Side-chain replacements in a minibinder against a Treponema peptide precursor

The target is a Nif11-like leader peptide family natural product precursor from Treponema primitia, possibly a single domain of it: MAMHSAIEFIDRIRRDRSFRIAGYSVNTPEQFSAWIKAAGYNFTAGEIDDAFRVILLKAADEEAAEEIKEIRQWYTLQAQGMRS

The starting design is a 71-residue minibinder: SLLSRLYRELKVAIAEFFEDLEEEVVRRIRERLAGAPEEERRRAVRRAKRAVYQAKFSALRQLFSIYRRLQ

This is the structural model for those sequences.
Amino acid sequence: MAMHSAIEFIDRIRRDRSFRIAGYSVNTPEQFSAWIKAAGYNFTAGEIDDAFRVILLKAADEEAAEEIKEIRQWYTLQAQGMRS
Amino acid sequence: SLLSRLYRELKVAIAEFFEDLEEEVVRRIRERLAGAPEEERRRAVRRAKRAVYQAKFSALRQLFSIYRRLQ
Repeated sequence: MAMHSAIEFIDRIRRDRSFRIAGYSVNTPEQFSAWIKAAGYNFTAGEIDDAFRVILLKAADEEAAEEIKEIRQWYTLQAQGMRS
Repeated sequence: SLLSRLYRELKVAIAEFFEDLEEEVVRRIRERLAGAPEEERRRAVRRAKRAVYQAKFSALRQLFSIYRRLQ
């Protein structure tokens, strides 16, 4: 399930420092997408937006919610690219 | 290209630095506030994490600005 893949990706970023750091090793949105697929995840932009929404709704407290919002901000910057 | 490789490597180094900084800052806050009410400690940790995160992205934006000017 593609939304399930997005949830797994977000969880991996939360808990795996090496994976999280590796996400900074790409320079373009295309490279970022390729890196995600090479790591075994497959989802659309809509599916990961929905995954963030579901995870935020289930967040146990403000600390958990803030962590997810920071991951979402990072994801958005990588997927849209810093301005060229 | 050499410039693109250096940019990539420096982004990774910045990410690593701020991961380590976050861990150290949180550890020190928890030690300093070990006797404080849990809510006070949680609030301080949350504020510090937000500050570290904002500093990281400020550093990344500055690096991008330099990279763009050199292309």

The binder's first helix lies along target R17, R20, I21, Y24 and the S25–N27 loop. Its second runs from the target's acidic stretch, D61 to E70, toward hydrophobic W74, L77 and M82. All structures and binding changes here are computational predictions, not observations.

Round 1. What does R42Y+K56T do to the second helix? Prediction: It is far inferior to the start by the score. Binder position 42 trades a salt bridge with target D61 for packing against E63, while the short T56 loses lysine's hydrogen bond to target Y24. Either loss could be responsible.

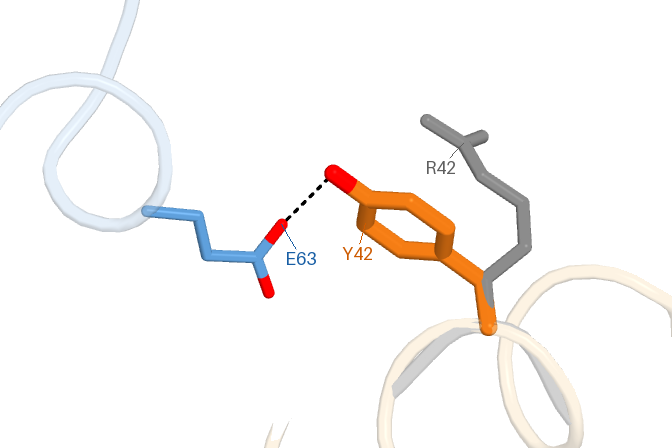
R42Y near target E63, the old binder laid onto the new pose, with the old side chain gray, the new orange and target residues blue. In every panel, a dashed line is a polar contact in that particular model; the description keeps to bonds found in a majority of the models.

Round 2. How does A15M+K49R fare? Prediction: Expected affinity is greatly reduced. Originally, binder A15 rests against target Y24 and binder K49 pairs with target E63, but the variant cannot be placed reliably. Since arginine keeps the charge, crowding by methionine is a plausible cause.

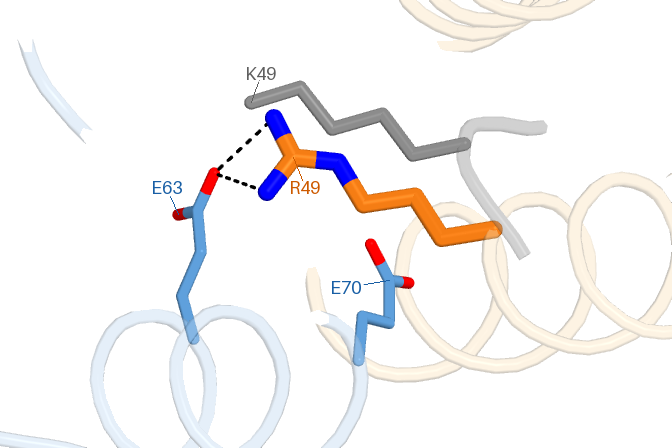
K49R with target E63 and E70.

Round 3. What comes of R50M+F64I? Prediction: The pair is inferior by the score. Neutral methionine gives up the salt bridge to target E66, and isoleucine keeps target M82 but loses R83. New contacts elsewhere with target Q73 and M82 apparently fail to compensate.

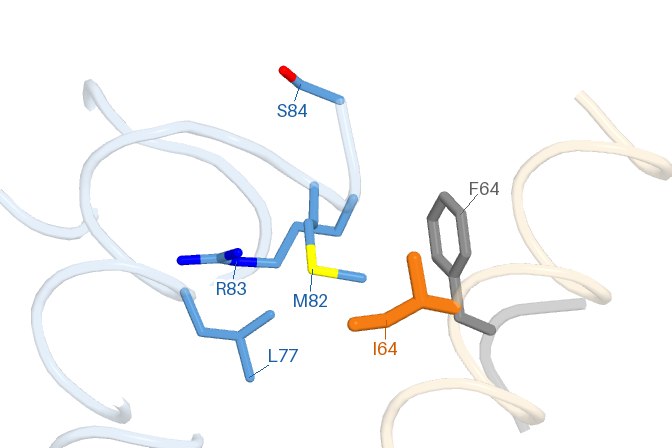
F64I with target L77, M82, R83 and S84.

Round 4. What happens when Y53F removes a hydroxyl? Prediction: It is expected to enhance affinity, and becomes the current lead. The ring still lies against target E70 and Q73, without the hydrogen bond to the E70 backbone. That bond may not repay the cost of stripping water from the hydroxyl.

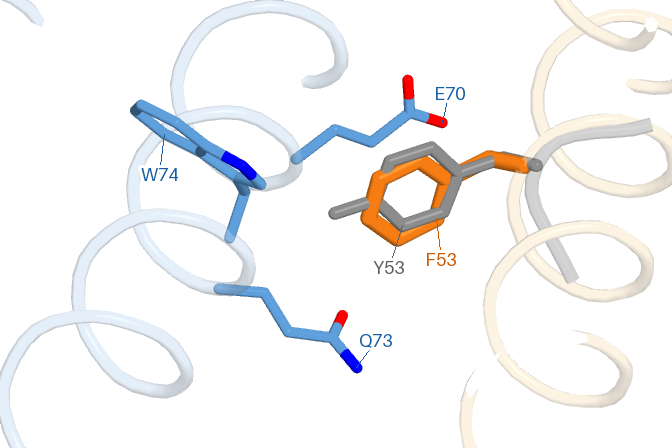
Y53F with target E70, Q73 and W74.

Round 5. How does S4D+R61F compare? Prediction: Superior by the score, it takes over as the current lead. Binder R61 has no steady partner, whereas phenylalanine settles against hydrophobic target L77 and M82. Binder position 4 keeps its backbone hydrogen bond to target N27. The new packing is the likelier explanation, though neither replacement is tested alone.

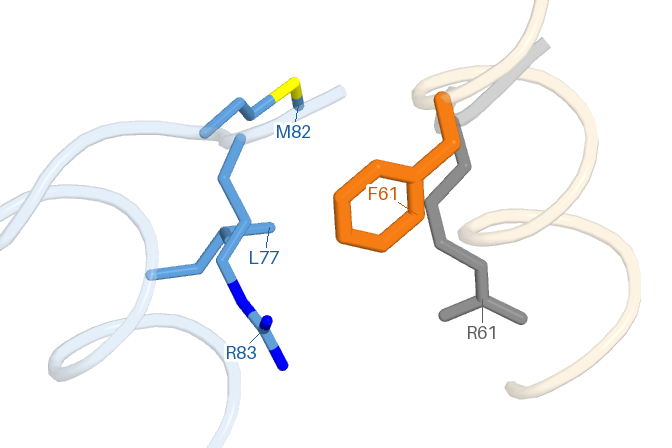
R61F with target L77, M82 and R83.

Round 6. What does K11E+E19T do to the first helix? Prediction: Expected affinity falls sharply, with no dependable binding geometry. In the current lead, binder K11 hydrogen-bonds to target N27 and the V26 backbone, while binder E19 touches target R17 and I21 and pairs with R20. Glutamate cannot donate lysine's hydrogen bonds, and threonine cannot form a salt bridge, so both may contribute.

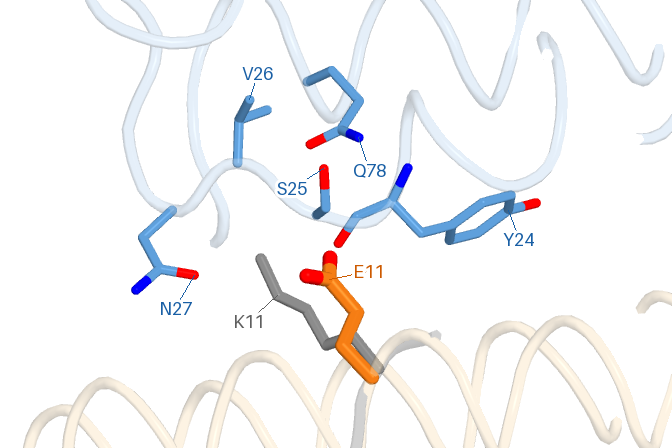
K11E laid onto the earlier design's pose, with target Y24, S25, V26, N27 and Q78.

Round 7. Does the larger ring of F64W matter? Prediction: Expected affinity is about unchanged, and the current lead stays. Tryptophan meets target M82 and R83 just as phenylalanine does, finding no new partner.

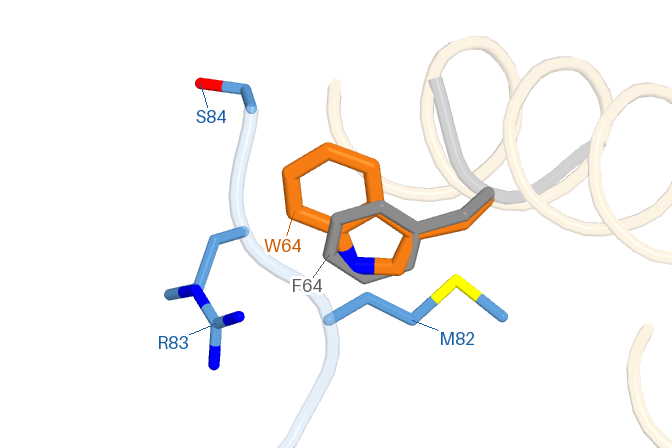
F64W with target M82, R83 and S84.

Round 8. What about the polar pair F53N+F61D? Prediction: It is inferior by the score. Asparagine still touches target E70 and hydrogen-bonds to Q73, but aspartate abandons target L77 and M82 and only grazes R83. Losing that hydrophobic cover probably contributes.

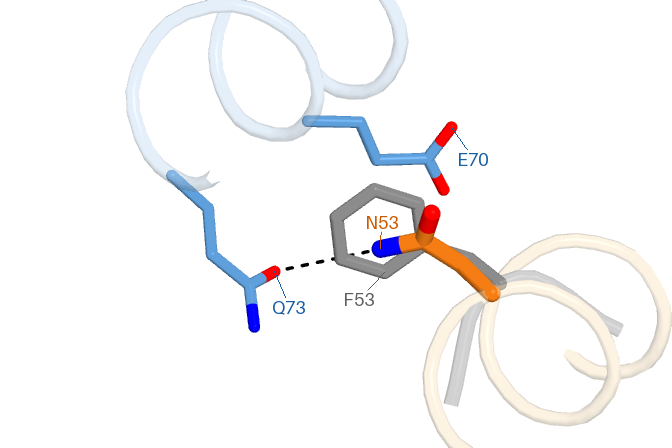
F53N with target E70 and Q73.

Round 9. Where does F53Y+L60I land? Prediction: It is roughly level by the score and is not kept. Tyrosine hydrogen-bonds to target Q73 and the E70 backbone, while isoleucine keeps target Y24 and adds M82. Since round 4 favors phenylalanine, isoleucine may be offsetting a cost from tyrosine.

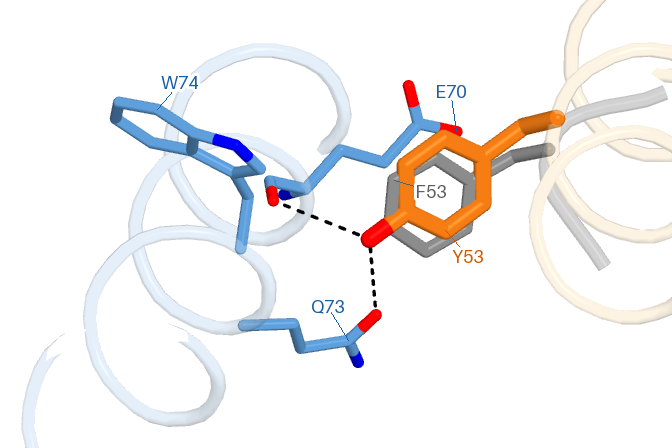
F53Y with target E70, Q73 and W74.

Round 10. What follows from E22R+F64H? Prediction: The pair is expected to enhance affinity, and joins the current lead. Binder position 22, previously without a steady partner, reverses charge and forms a salt bridge with target E70. Histidine loses packing with target R83 but stays against M82 and hydrogen-bonds to its backbone. Either new interaction could supply the gain.

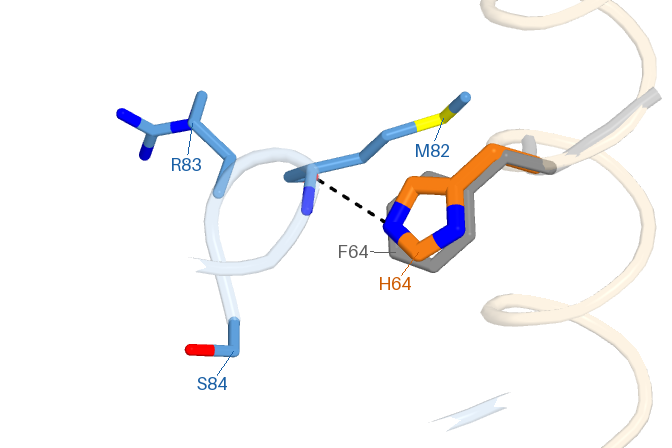
F64H with target M82, R83 and S84.

Round 11. How does R42K+S65A perform? Prediction: It is about equal by the score, leaving the current lead in place. Lysine loses arginine's salt bridges to target D61 and E63, and binder position 65 has no lasting contact either way. Those bridges appear dispensable, perhaps because water competes for the charges.

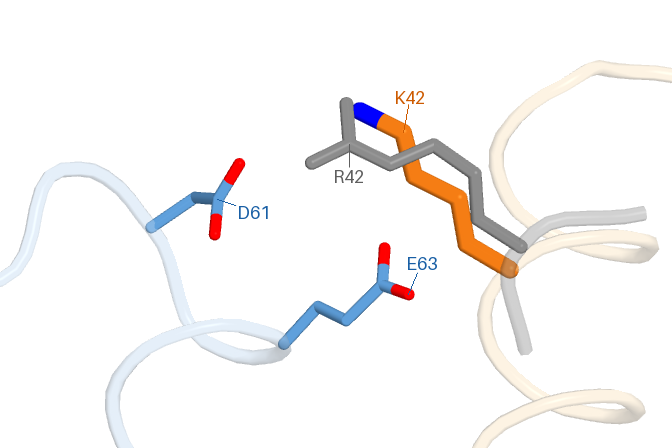
R42K with target D61 and E63.

Round 12. And R42K+F53R? Prediction: This pair is expected to reduce affinity. Lysine again loses its partners. Binder R53 bridges to target E66 and still touches E70, but leaves Q73. Meanwhile, target E70 switches from binder R22 to K56, and binder H64 loses its hydrogen bond. Given round 11, F53R is the likelier cause.

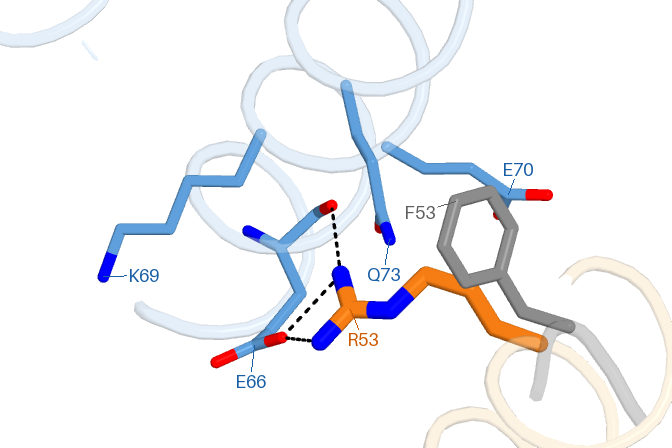
F53R with target E66, K69, E70 and Q73.

Round 13. What is the effect of L10S+A13S? Prediction: By the score, it is inferior. Neither position steadily touches the target before or after, so contacts do not explain this. Serine may weaken the first helix or its packing within the binder.

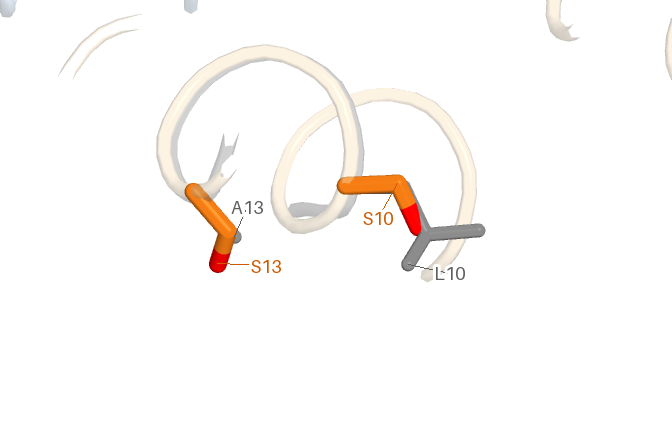
L10S+A13S, with no target residue close enough to draw.

Round 14. How does R22E+F53R turn out? Prediction: Expected affinity is reduced. Binder position 22 loses its salt bridge to target E70, which pairs with binder K56 instead. Binder R53 touches target E70 but not Q73. As in round 12, arginine seems a poor substitute for the ring, though the effects are not separated.

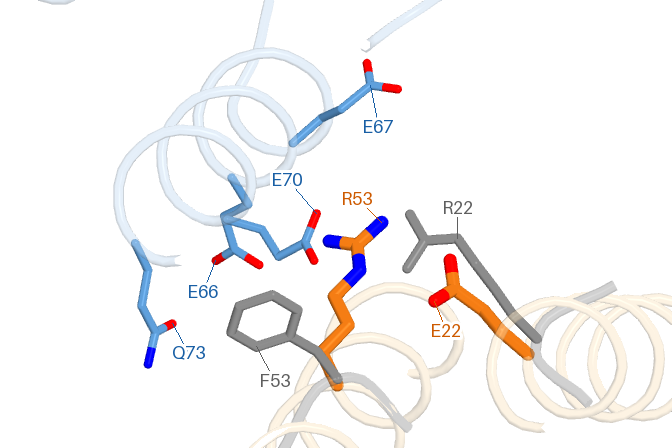
R22E+F53R with target E66, E67, E70 and Q73.

Round 15. What do the acidic replacements V12E+F61D bring? Prediction: The variant is far inferior by the score and has no trustworthy placement. In the current lead, binder V12 touches target S25, and binder F61 covers target L77 and M82. F61D accompanies a milder decline in round 8, suggesting that a charge at binder position 12 adds its own penalty.

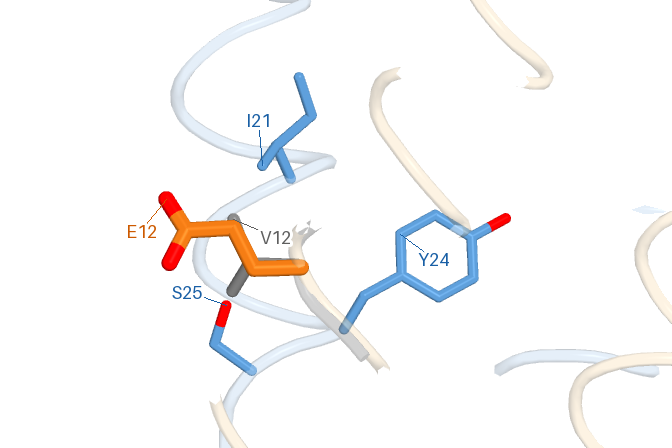
V12E with target I21, Y24 and S25.

Round 16. What does K11L do alone? Prediction: It is expected to reduce affinity greatly, and the bound arrangement becomes uncertain. Leucine lacks the amino group that hydrogen-bonds to target N27 and the V26 backbone. This single replacement suggests that lysine anchors the binder to that loop, consistent with round 6.

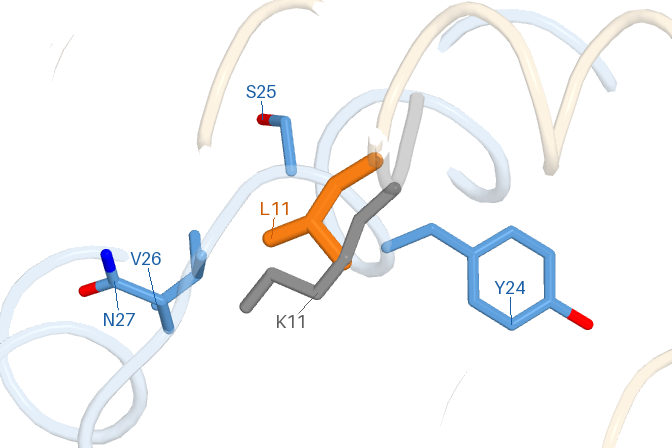
K11L with target Y24, S25, V26 and N27.

Round 17. How does R8Y+R46N compare? Prediction: It is far inferior by the score. Binder R8 lies against target S25 and N27, while binder R46 touches target E63 and forms a salt bridge with E62. The variant yields no reliable complex, so either arginine, or both, may be needed.

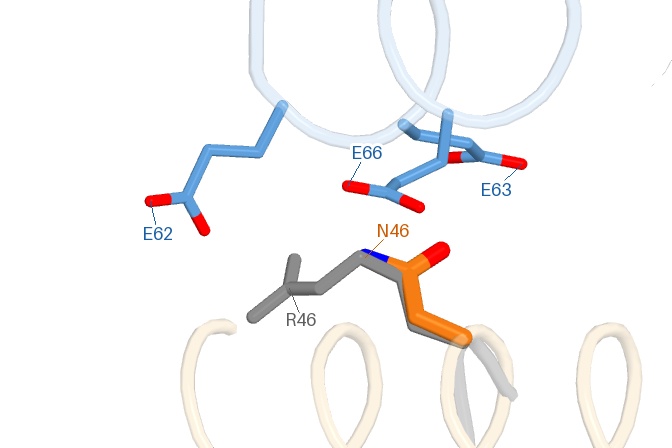
R46N with target E62, E63 and E66.

Round 18. What results from A15F+K56V? Prediction: A large reduction in affinity is expected. Phenylalanine reaches target W74 as well as Y24, but valine loses lysine's hydrogen bond and packing with Y24. Binder L60 also leaves that tyrosine, while binder E19 shifts onto it from target I21. Together with rounds 1 and 2, this suggests that the fit around target Y24 is easily disturbed.

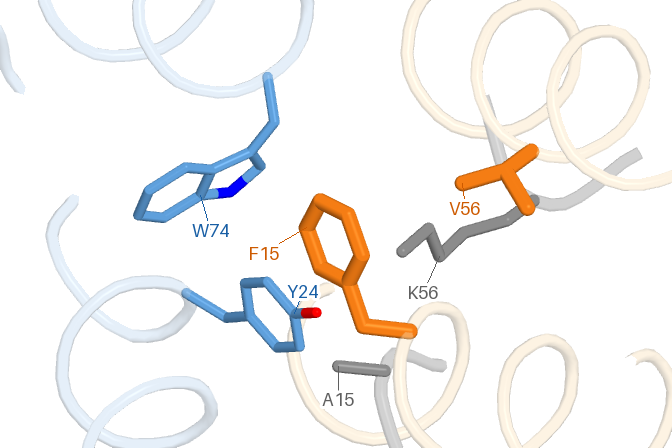
A15F+K56V with target Y24 and W74.

The best design overall comes from round 10 and carries S4D+E22R+Y53F+R61F+H64 in place of F64. It is far superior to the start by the score, with a confidently predicted interface.

Its sequence is: SLLDRLYRELKVAIAEFFEDLREEVVRRIRERLAGAPEEERRRAVRRAKRAVFQAKFSALFQLHSIYRRLQ

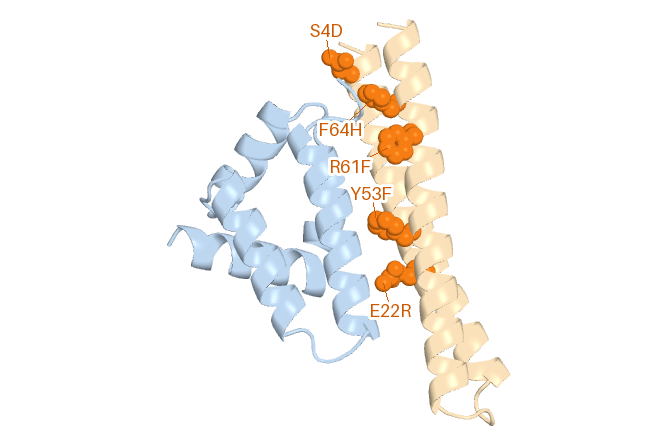
The final complex, target pale blue and binder pale orange, with side chains that differ from the start as orange spheres.

What does this target want from a binder? The predictions favor lysine at binder position 11, donating hydrogen bonds to the target's V26–N27 loop. Around target Y24, they favor a small residue at binder position 15 and lysine at 56, although that evidence comes from paired replacements. The same caution applies to keeping binder R8, V12, E19, R46 and R50.

Along the second helix, the predictions favor phenylalanine at 53 against target E70 and Q73, and at 61 over target L77 and M82. Binder R22, facing target E70, and binder H64, beside target M82, are favored as a pair, while binder position 42 appears to tolerate lysine. The modelled results argue against removing binder K11, crowding target Y24, swapping those phenylalanines for charged or small polar residues, and placing serines together at binder positions 10 and 13.